# Mutating a nanobody against a phage baseplate plug protein

The target was a phage baseplate plug family protein from Serratia fonticola.

Target sequence: MNIREIPLTPVNQQFTISLGEKVVNMRILWRDAAGWVLDLTDETGGMLAAGLPLVPGANLLGQFRHLGINGMLVIASDVVAEEYPTQNNLGISSHLYFVEV

Starting nanobody, numbered sequentially rather than by an antibody scheme: QVQLQESGGGLVQPGGSLRLSCAASGSIFGIIRMGWYRQAPGKQREQVATIFSDGRTNYADSVKGRFTISRDNAKNTVYLQMNSLKPEDTAVYYCNAAVREGEFLASQSWGQGTQVTVSS

A model of the two together, with the target as the first chain:
Amino acid sequence: MNIREIPLTPVNQQFTISLGEKVVNMRILWRDAAGWVLDLTDETGGMLAAGLPLVPGANLLGQFRHLGINGMLVIASDVVAEEYPTQNNLGISSHLYFVEV
Amino acid sequence: QVQLQESGGGLVQPGGSLRLSCAASGSIFGIIRMGWYRQAPGKQREQVATIFSDGRTNYADSVKGRFTISRDNAKNTVYLQMNSLKPEDTAVYYCNAAVREGEFLASQSWGQGTQVTVSS
Repeated sequence: MNIREIPLTPVNQQFTISLGEKVVNMRILWRDAAGWVLDLTDETGGMLAAGLPLVPGANLLGQFRHLGINGMLVIASDVVAEEYPTQNNLGISSHLYFVEV
Repeated sequence: QVQLQESGGGLVQPGGSLRLSCAASGSIFGIIRMGWYRQAPGKQREQVATIFSDGRTNYADSVKGRFTISRDNAKNTVYLQMNSLKPEDTAVYYCNAAVREGEFLASQSWGQGTQVTVSS
């Protein structure tokens, strides 16, 4: 099991990243009532997954195993085990991890 | 590779103070965050205080106002000043660094831990 952090800041952001062997564009936006939301697109801009809320307690990619991403995306808080990421804590005490098995 | 060496733990009476130190060596330019975590017997490891490379700090609610994290860049050392210590602060305290791996990922480096015991 290999656990690595994807360092974030509490702002809207977008970047290209390799998750295992798959290159994706990751976009993280604050959506008021929905909180922080994750979109994934491929290198050509094709949508892979959209509107994934950053919530603790489960693999964010749990319903997207067909995408060929060999690992899990997990949001977890340093301070409280089930603390949601907020506009004040994303990347500070609430961290996004990529977990390879 | 980043190596972390803690020091400054010990036995102290309630209301006392201790100062923990964590010296970083190796590939230190990749460090984006350092901090202190603690683990009491039978409990999960919890964050105590962190300091980011830009100087921002973050504290667990249980230590706010009593503990202060600071950094000496010349010595690549992070300190935790612990004041007004309580028995519930008894734990092994670990230094941690988040270390950049390439542009978009970071790994964790951990120290060996230093015991802090607050007992009357």

All structures and effects on binding described here were computational predictions, not measurements.

## The binder's CDR loops

With tyrosine in place of Phe52, tyrosine in place of Leu105 and aspartate in place of Ala106, the nanobody's predicted association with the target deteriorated sharply. Originally, Phe52 in CDR2 lay against the target's Ile92. In CDR3, Leu105 met the target's Arg4 and Ile17, while Ala106 made a backbone-to-backbone hydrogen bond with its Glu5. The mutant could not be placed reliably, but an aspartate so near that glutamate may have been repelled.

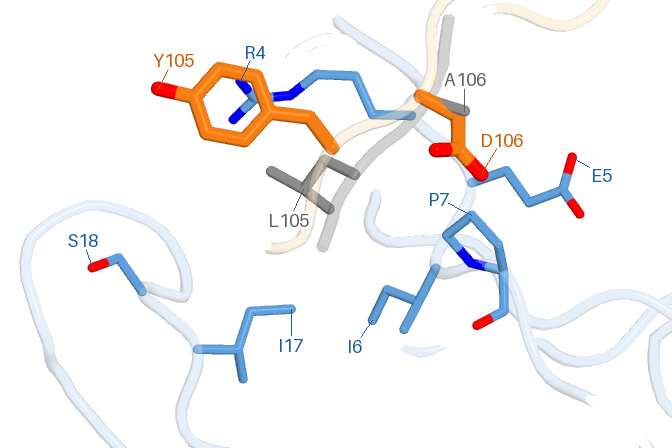
Tyrosine at 105 and aspartate at 106 near the target's Arg4, Glu5 and Ile17, laid onto the earlier pose, with old side chains gray, new ones orange and target residues blue. Dashes in these pictures mark polar contacts in a single prediction; the text follows the consensus of the predictions, so the two can differ.

Leucine in place of Phe52, isoleucine in place of Leu105 and valine in place of Ala106 rendered the binder much less potent in the predictions. No dependable complex emerged, although all three positions stayed hydrophobic. Isoleucine and valine branch close to the backbone, so their shape may have suited this stretch of CDR3 poorly.

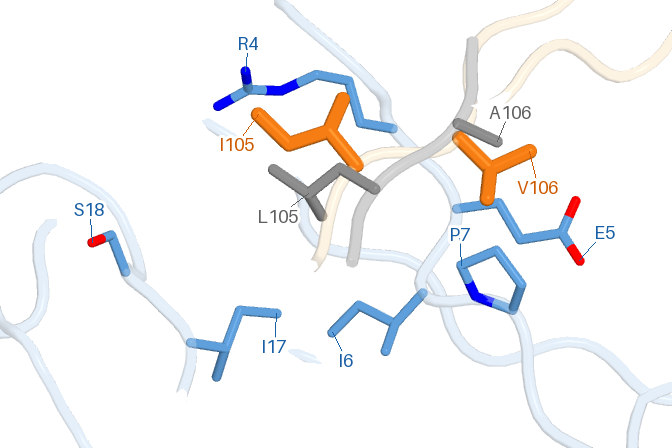
Isoleucine at 105 and valine at 106, overlaid on the earlier pose beside the target's Arg4, Glu5 and Ile17.

The computed effect of serine in place of Arg33, glutamine in place of Asn58 and phenylalanine in place of Leu105 was strongly detrimental. Arg33 in CDR1 had formed a salt bridge with the target's Glu5, and Asn58 in CDR2 had rested on its Ile92. Short, uncharged serine could not replace that bridge, a plausible cost, though the mutant's uncertain placement left the cause open.

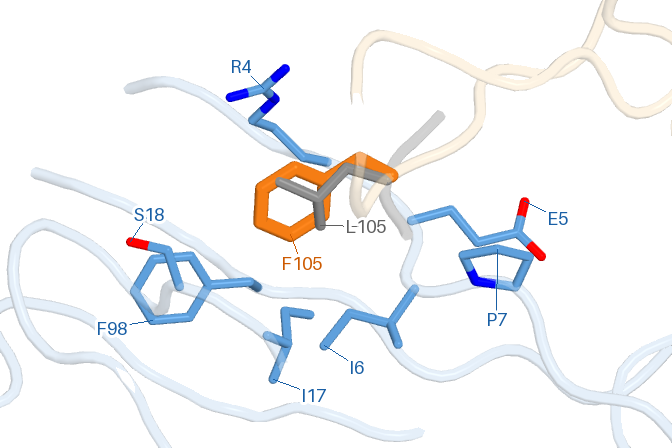
Phenylalanine at 105 among the target's Arg4, Ile6, Ile17 and Phe98.

With proline in place of Leu105, asparagine in place of Ala106 and phenylalanine in place of Gln108, modelled association fell steeply. Gln108 had only grazed the target's Glu5 and Tyr97. No trustworthy pose was found. Proline restricts the backbone and might have disturbed the neighbouring hydrogen bond from binder position 106 to the target's Glu5.

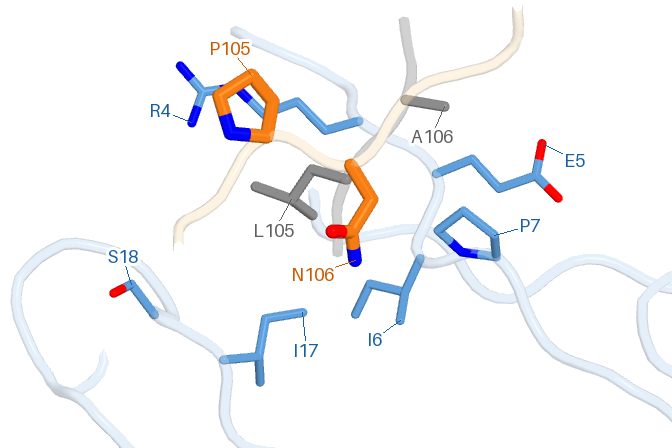
Proline at 105 and asparagine at 106 near the target's Arg4, Glu5 and Ile17.

Glycine in place of Phe52, glutamine in place of Ala98 and leucine in place of Phe104 left the binder far less potent by prediction. Ala98 had been marginal, just reaching the target's Glu5, but Phe104 had covered its Phe15, Thr16 and Ile17. The mutant had no well-defined position on the target, so any cost of removing two aromatic rings remained conjecture.

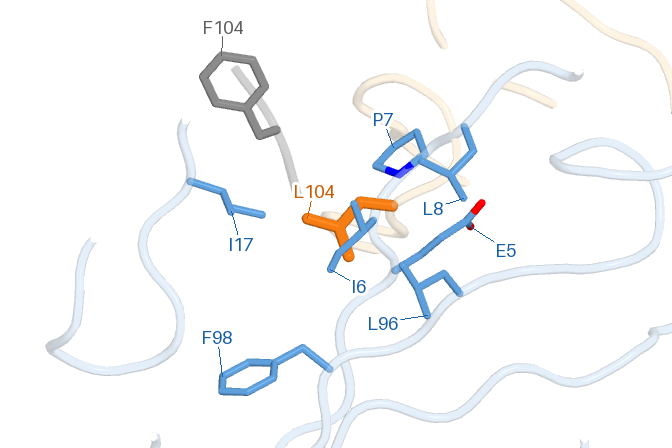
Leucine at 104, laid onto the earlier pose, with the target's Ile6, Ile17 and Phe98.

The predicted effect of valine in place of Ile32, phenylalanine in place of Glu101 and glycine in place of Ala106 was also very unfavorable. Ile32 had leaned on the target's Pro7, and Glu101 had paired with its Arg4. The mutations trimmed a hydrophobic side chain, removed a charge and probably loosened the loop. Without a credible complex, these could not be weighed separately.

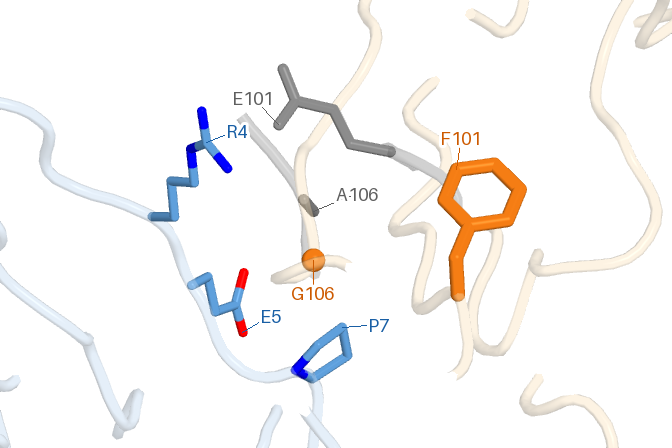
Phenylalanine at 101 and glycine at 106 with the target's Arg4, Glu5 and Pro7.

## Around the target's Arg4 and Ile92

With tyrosine in place of Asn58, phenylalanine in place of Leu105 and serine in place of Gln108, predicted association improved. Phe105 kept leucine's contacts with the target's Arg4 and Ile17 and also reached Ile6 and Phe98, suggesting that the ring filled this mostly hydrophobic patch better. Tyr58 still met the target's Ile92, Ser108 made no lasting contact, and the binder's Glu101 lost its salt bridge. Phe105 had also appeared in the Ser33 mutant, so its companions evidently mattered. This mutant became the working design.

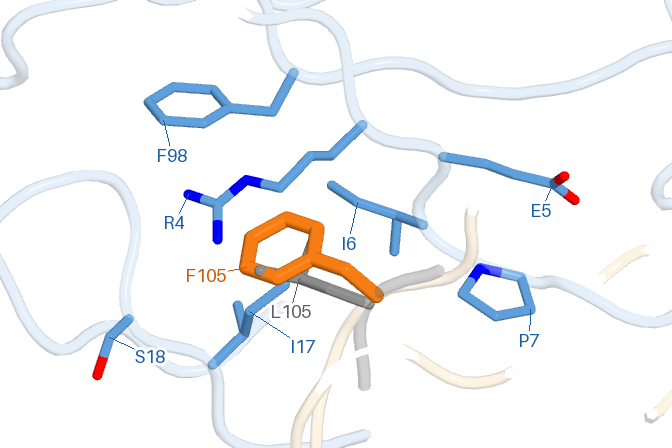
Phenylalanine at 105 beside the target's Arg4, Ile6, Ile17 and Phe98.

Valine in place of Phe52, aspartate in place of Gly102 and methionine in place of Glu103 rendered the binder much more potent in the predictions. Neither CDR3 position had engaged the target steadily. Met103 still did not, but Asp102 formed a salt bridge with the target's Arg4, giving it an acidic partner again.

Val52 only brushed the target's Ile92, and the pose shifted. The binder's Arg33 and Tyr37 gained hydrogen bonds to the backbone of the target's Gly91 and Ile92, respectively, while the binder's Thr50 settled against Ile92. Losing the ring may have let that loop approach, but shrinking position 52 had not been enough in the leucine and glycine mutants. All three mutations joined the working design, with none individually proven.

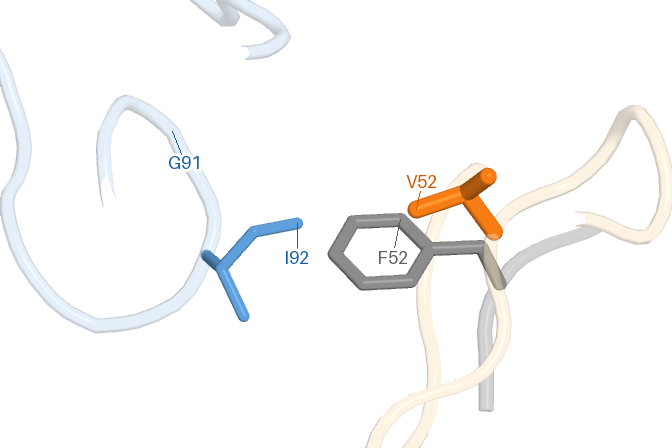
Valine at 52 next to the target's Gly91 and Ile92.

The computed effect of proline in place of Thr50, serine in place of Arg56 and glutamate in place of Arg100 was severely detrimental. Pro50 still met the target's Ile92. Light contacts with the target moved from Thr9 and Val11 to Ile92 at position 56, and vanished from Pro7 at position 100. The binder shifted, gaining contacts with the target's His95 and Asp78, but its Tyr37 lost the bond to the target's Ile92 backbone and its Tyr58 left the target's Pro10. Those losses may have outweighed the gains.

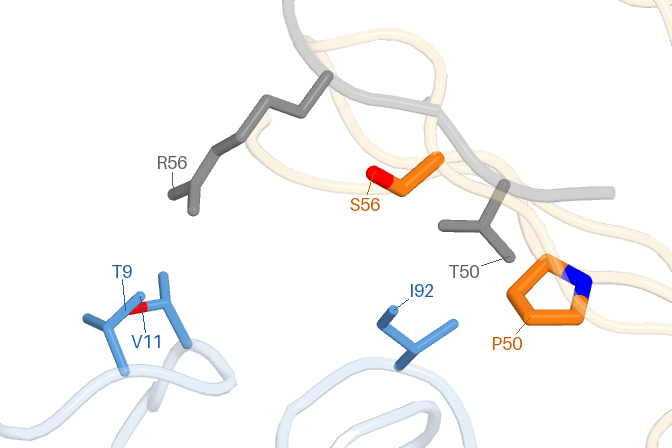
Proline at 50 and serine at 56 with the target's Thr9, Val11 and Ile92.

## Arg33 and the binder's aromatic residues

With tyrosine in place of Phe104, isoleucine in place of Phe105 and tyrosine in place of Ala106, modelled association deteriorated greatly. In the working design, Phe104 lay on the target's Ile17 and Ser18, and Ala106 sat against its Pro7. The new complex was too uncertain to interpret, but tyrosine may have crowded alanine's space while isoleucine covered less than the ring it replaced.

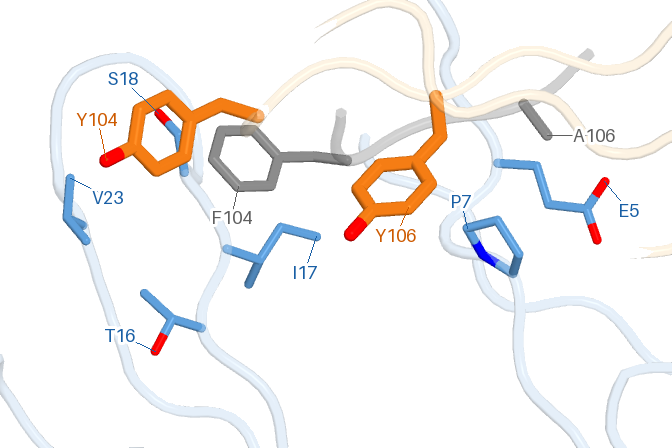
Tyrosines at 104 and 106 near the target's Glu5, Pro7, Ile17 and Ser18.

Leucine in place of Arg33, tyrosine in place of Arg56 and leucine in place of Tyr58 made for far lower predicted potency. Arg33 had linked the target's Glu5 to the backbone of its Gly91, and Tyr58 had spanned its Pro10 and Ile92, whereas Arg56 was peripheral. No reliable pose resulted. A leucine side chain could supply neither of Arg33's polar interactions.

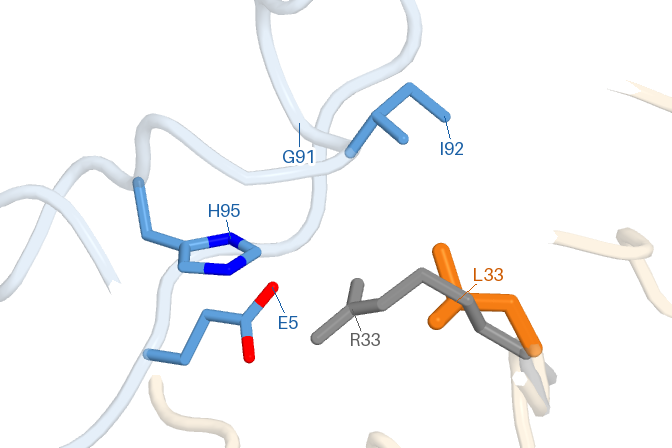
Leucine at 33, overlaid on the earlier pose, with the target's Glu5, Gly91 and Ile92.

The effect of lysine in place of Arg33, isoleucine in place of Thr50 and threonine in place of Phe104 was predicted to be highly detrimental. Lys33 hydrogen-bonded to the backbone of the target's Leu8 and Gly91 and touched its Thr9, but no longer bridged to Glu5, despite keeping the charge. Ile50 stayed on the target's Ile92, while Thr104 only skimmed its Thr16 and Ile17. The binder's Gln47 and Arg100 gained bonds to the target backbone as its Tyr37 lost one. Apparently these did not compensate for the missing salt bridge and ring.

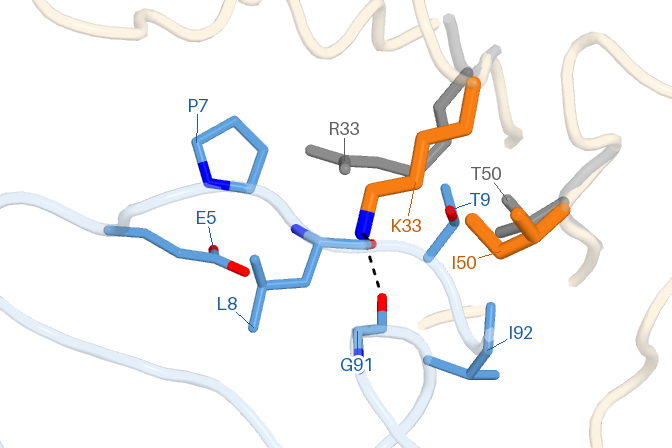
Lysine at 33 and isoleucine at 50 near the target's Glu5, Leu8, Gly91 and Ile92, with the old binder laid onto the new pose.

With histidine in place of Arg33, leucine in place of Tyr58 and asparagine in place of Phe105, computed association weakened drastically. The binder could not be positioned with confidence. Histidine is shorter than arginine and mostly neutral, and small, polar asparagine seemed a poor match for the target's Ile6, Ile17 and Phe98.

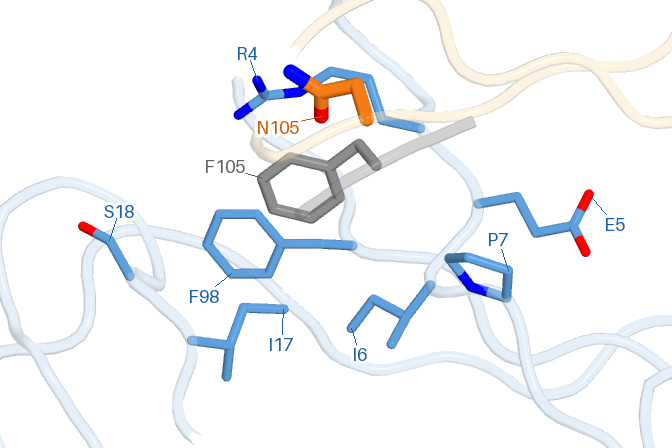
Asparagine at 105, laid onto the earlier pose, among the target's Arg4, Ile6, Ile17 and Phe98.

## CDR3 and the positions facing the target's Pro7 and Pro10

Phenylalanine in place of Ile32, leucine in place of Arg100 and leucine in place of Phe105 rendered the binder far less potent as modelled. It adopted a different pose altogether. Positions 32 and 100 left the target's Pro7: Phe32 met its Ile3, Val74, Ala76, Tyr97 and Val99, and Leu100 its Met72 and Val99. Leu105 merely grazed the target's Gly57. New hydrophobic contacts elsewhere evidently did not make up for the original arrangement.

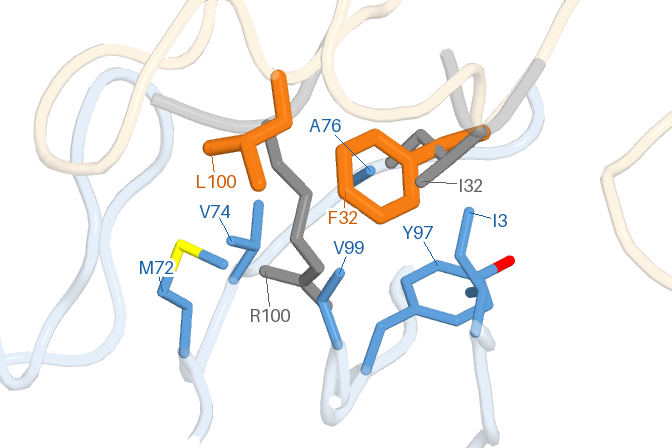
Phenylalanine at 32 and leucine at 100 with the target's Ile3, Met72, Tyr97 and Val99, the old binder laid onto the new pose.

The predicted effect of glutamine in place of Tyr58, tyrosine in place of Ala98 and leucine in place of Phe104 was heavily unfavorable. Rings disappeared from beside the target's Pro10 and Ile17, and a bulky one arrived where alanine had just reached its Glu5. With no convincing complex, the contacts could not show which mattered.

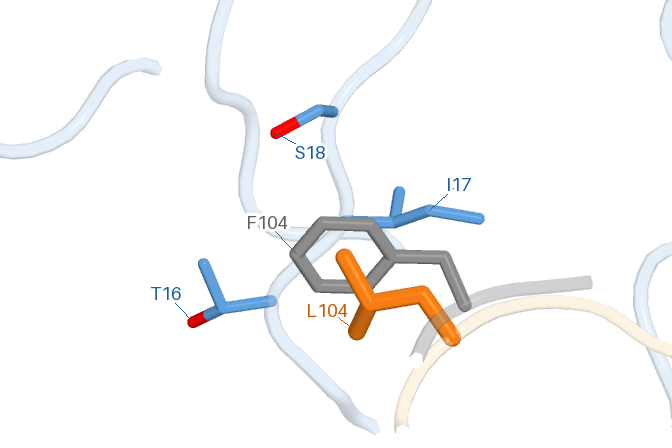
Leucine at 104 beside the target's Thr16, Ile17 and Ser18.

With serine in place of Arg100, leucine in place of Phe104 and isoleucine in place of Phe105, expected association dropped sharply. No dependable pose was obtained. Arg100 had made only slight contact, so suspicion fell on the two phenylalanines flanking the target's Ile17, whose broad faces aliphatic side chains may not have matched.

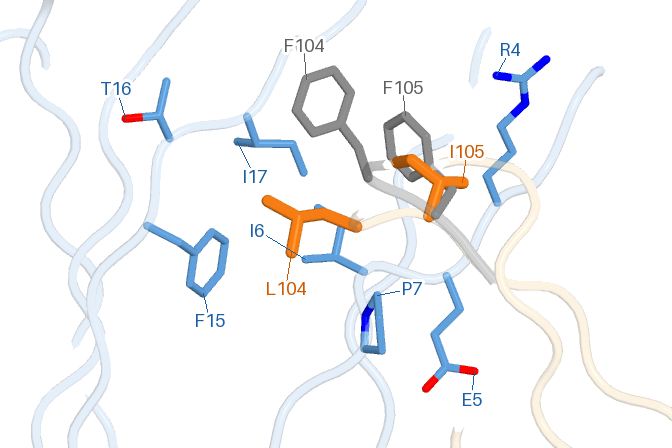
Leucine at 104 and isoleucine at 105 near the target's Arg4, Ile6 and Ile17.

Arginine in place of Tyr58, tryptophan in place of Phe104 and tyrosine in place of Phe105 left the binder much less potent by computation. Both new rings kept their predecessors' contacts and added hydrogen bonds to the target backbone, Trp104 at Thr16 and Tyr105 at Ser18. Arg58 left the target's Pro10 and Ile92 for Asn89, Ser93 and a salt bridge with Glu83. The pose shifted, bringing the binder's Arg33 and Gln47 new contacts, but its Tyr37 lost the bond to the target's Ile92 and its Ala106 left the target's Pro7. The contacts did not clearly explain so large a decline.

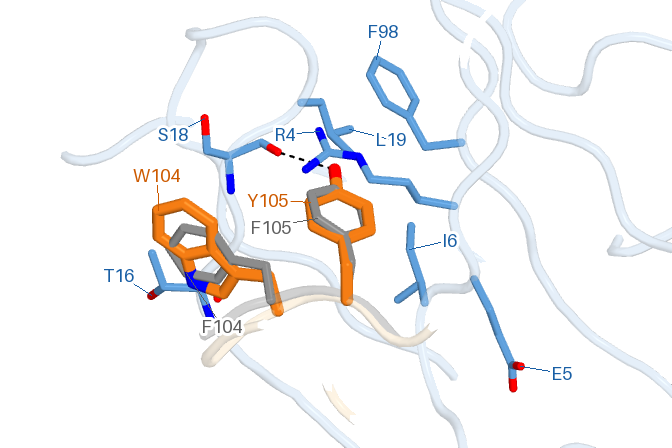
Tryptophan at 104 and tyrosine at 105 with the target's Arg4, Thr16, Ser18 and Phe98.

The computed effect of threonine in place of Ile32, leucine in place of Tyr58 and arginine in place of Phe105 was strongly detrimental. The mutant's placement was unresolved. Thr32 and Leu58 offered less nonpolar surface to the target's Pro7 and Pro10, and Arg105 would have brought positive charge beside its Arg4.

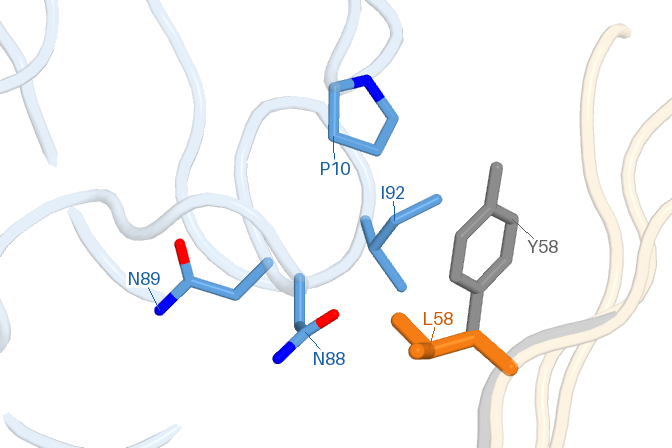
Leucine at 58, overlaid on the earlier pose, near the target's Pro10 and Ile92.

## What the target wants from a binder

The best design carried Val52, Tyr58, Asp102, Met103, Phe105 and Ser108. It had a confidently modelled interface and was predicted to bind far better than the starting nanobody.

Final sequence: QVQLQESGGGLVQPGGSLRLSCAASGSIFGIIRMGWYRQAPGKQREQVATIVSDGRTYYADSVKGRFTISRDNAKNTVYLQMNSLKPEDTAVYYCNAAVREDMFFASSSWGQGTQVTVSS

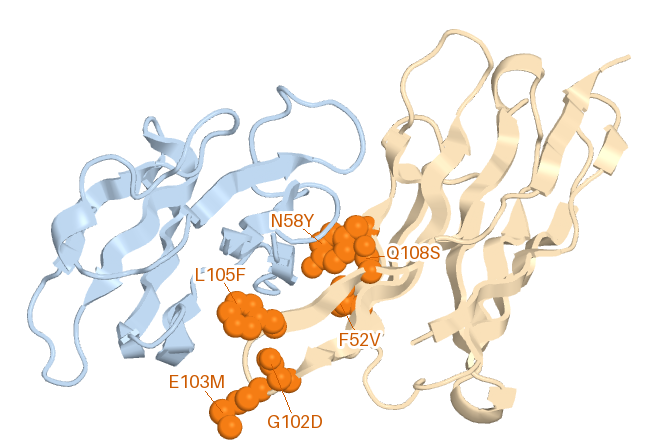
The final complex, with the target pale blue, the binder pale orange and side chains that differ from the start as orange spheres.

In CDR3, the predictions favored phenylalanines at 104 and 105 around the target's Ile17, with the latter reaching its Ile6 and Phe98. They favored alanine at 106, its backbone bonded to the target's Glu5, and complementary charges: the binder's Asp102 for the target's Arg4, and the binder's Arg33 for its Glu5.

Around the target's Ile92, they favored the binder's Thr50, a compact Val52 and an aromatic Tyr58 extending to the target's Pro10. The binder's Ile32 covered the target's Pro7, while framework residues Tyr37, Gln44, Arg45 and Gln47 held the target's Asp78 to Val80, Ile92 and Ser93.

The predictions argued against replacing the binder's Arg33, Phe104 or Ala106, exchanging the rings at 58 and 105, or trading an established pose for extra contacts. Because every mutant combined three mutations, these preferences applied to combinations and remained inferences for any single position.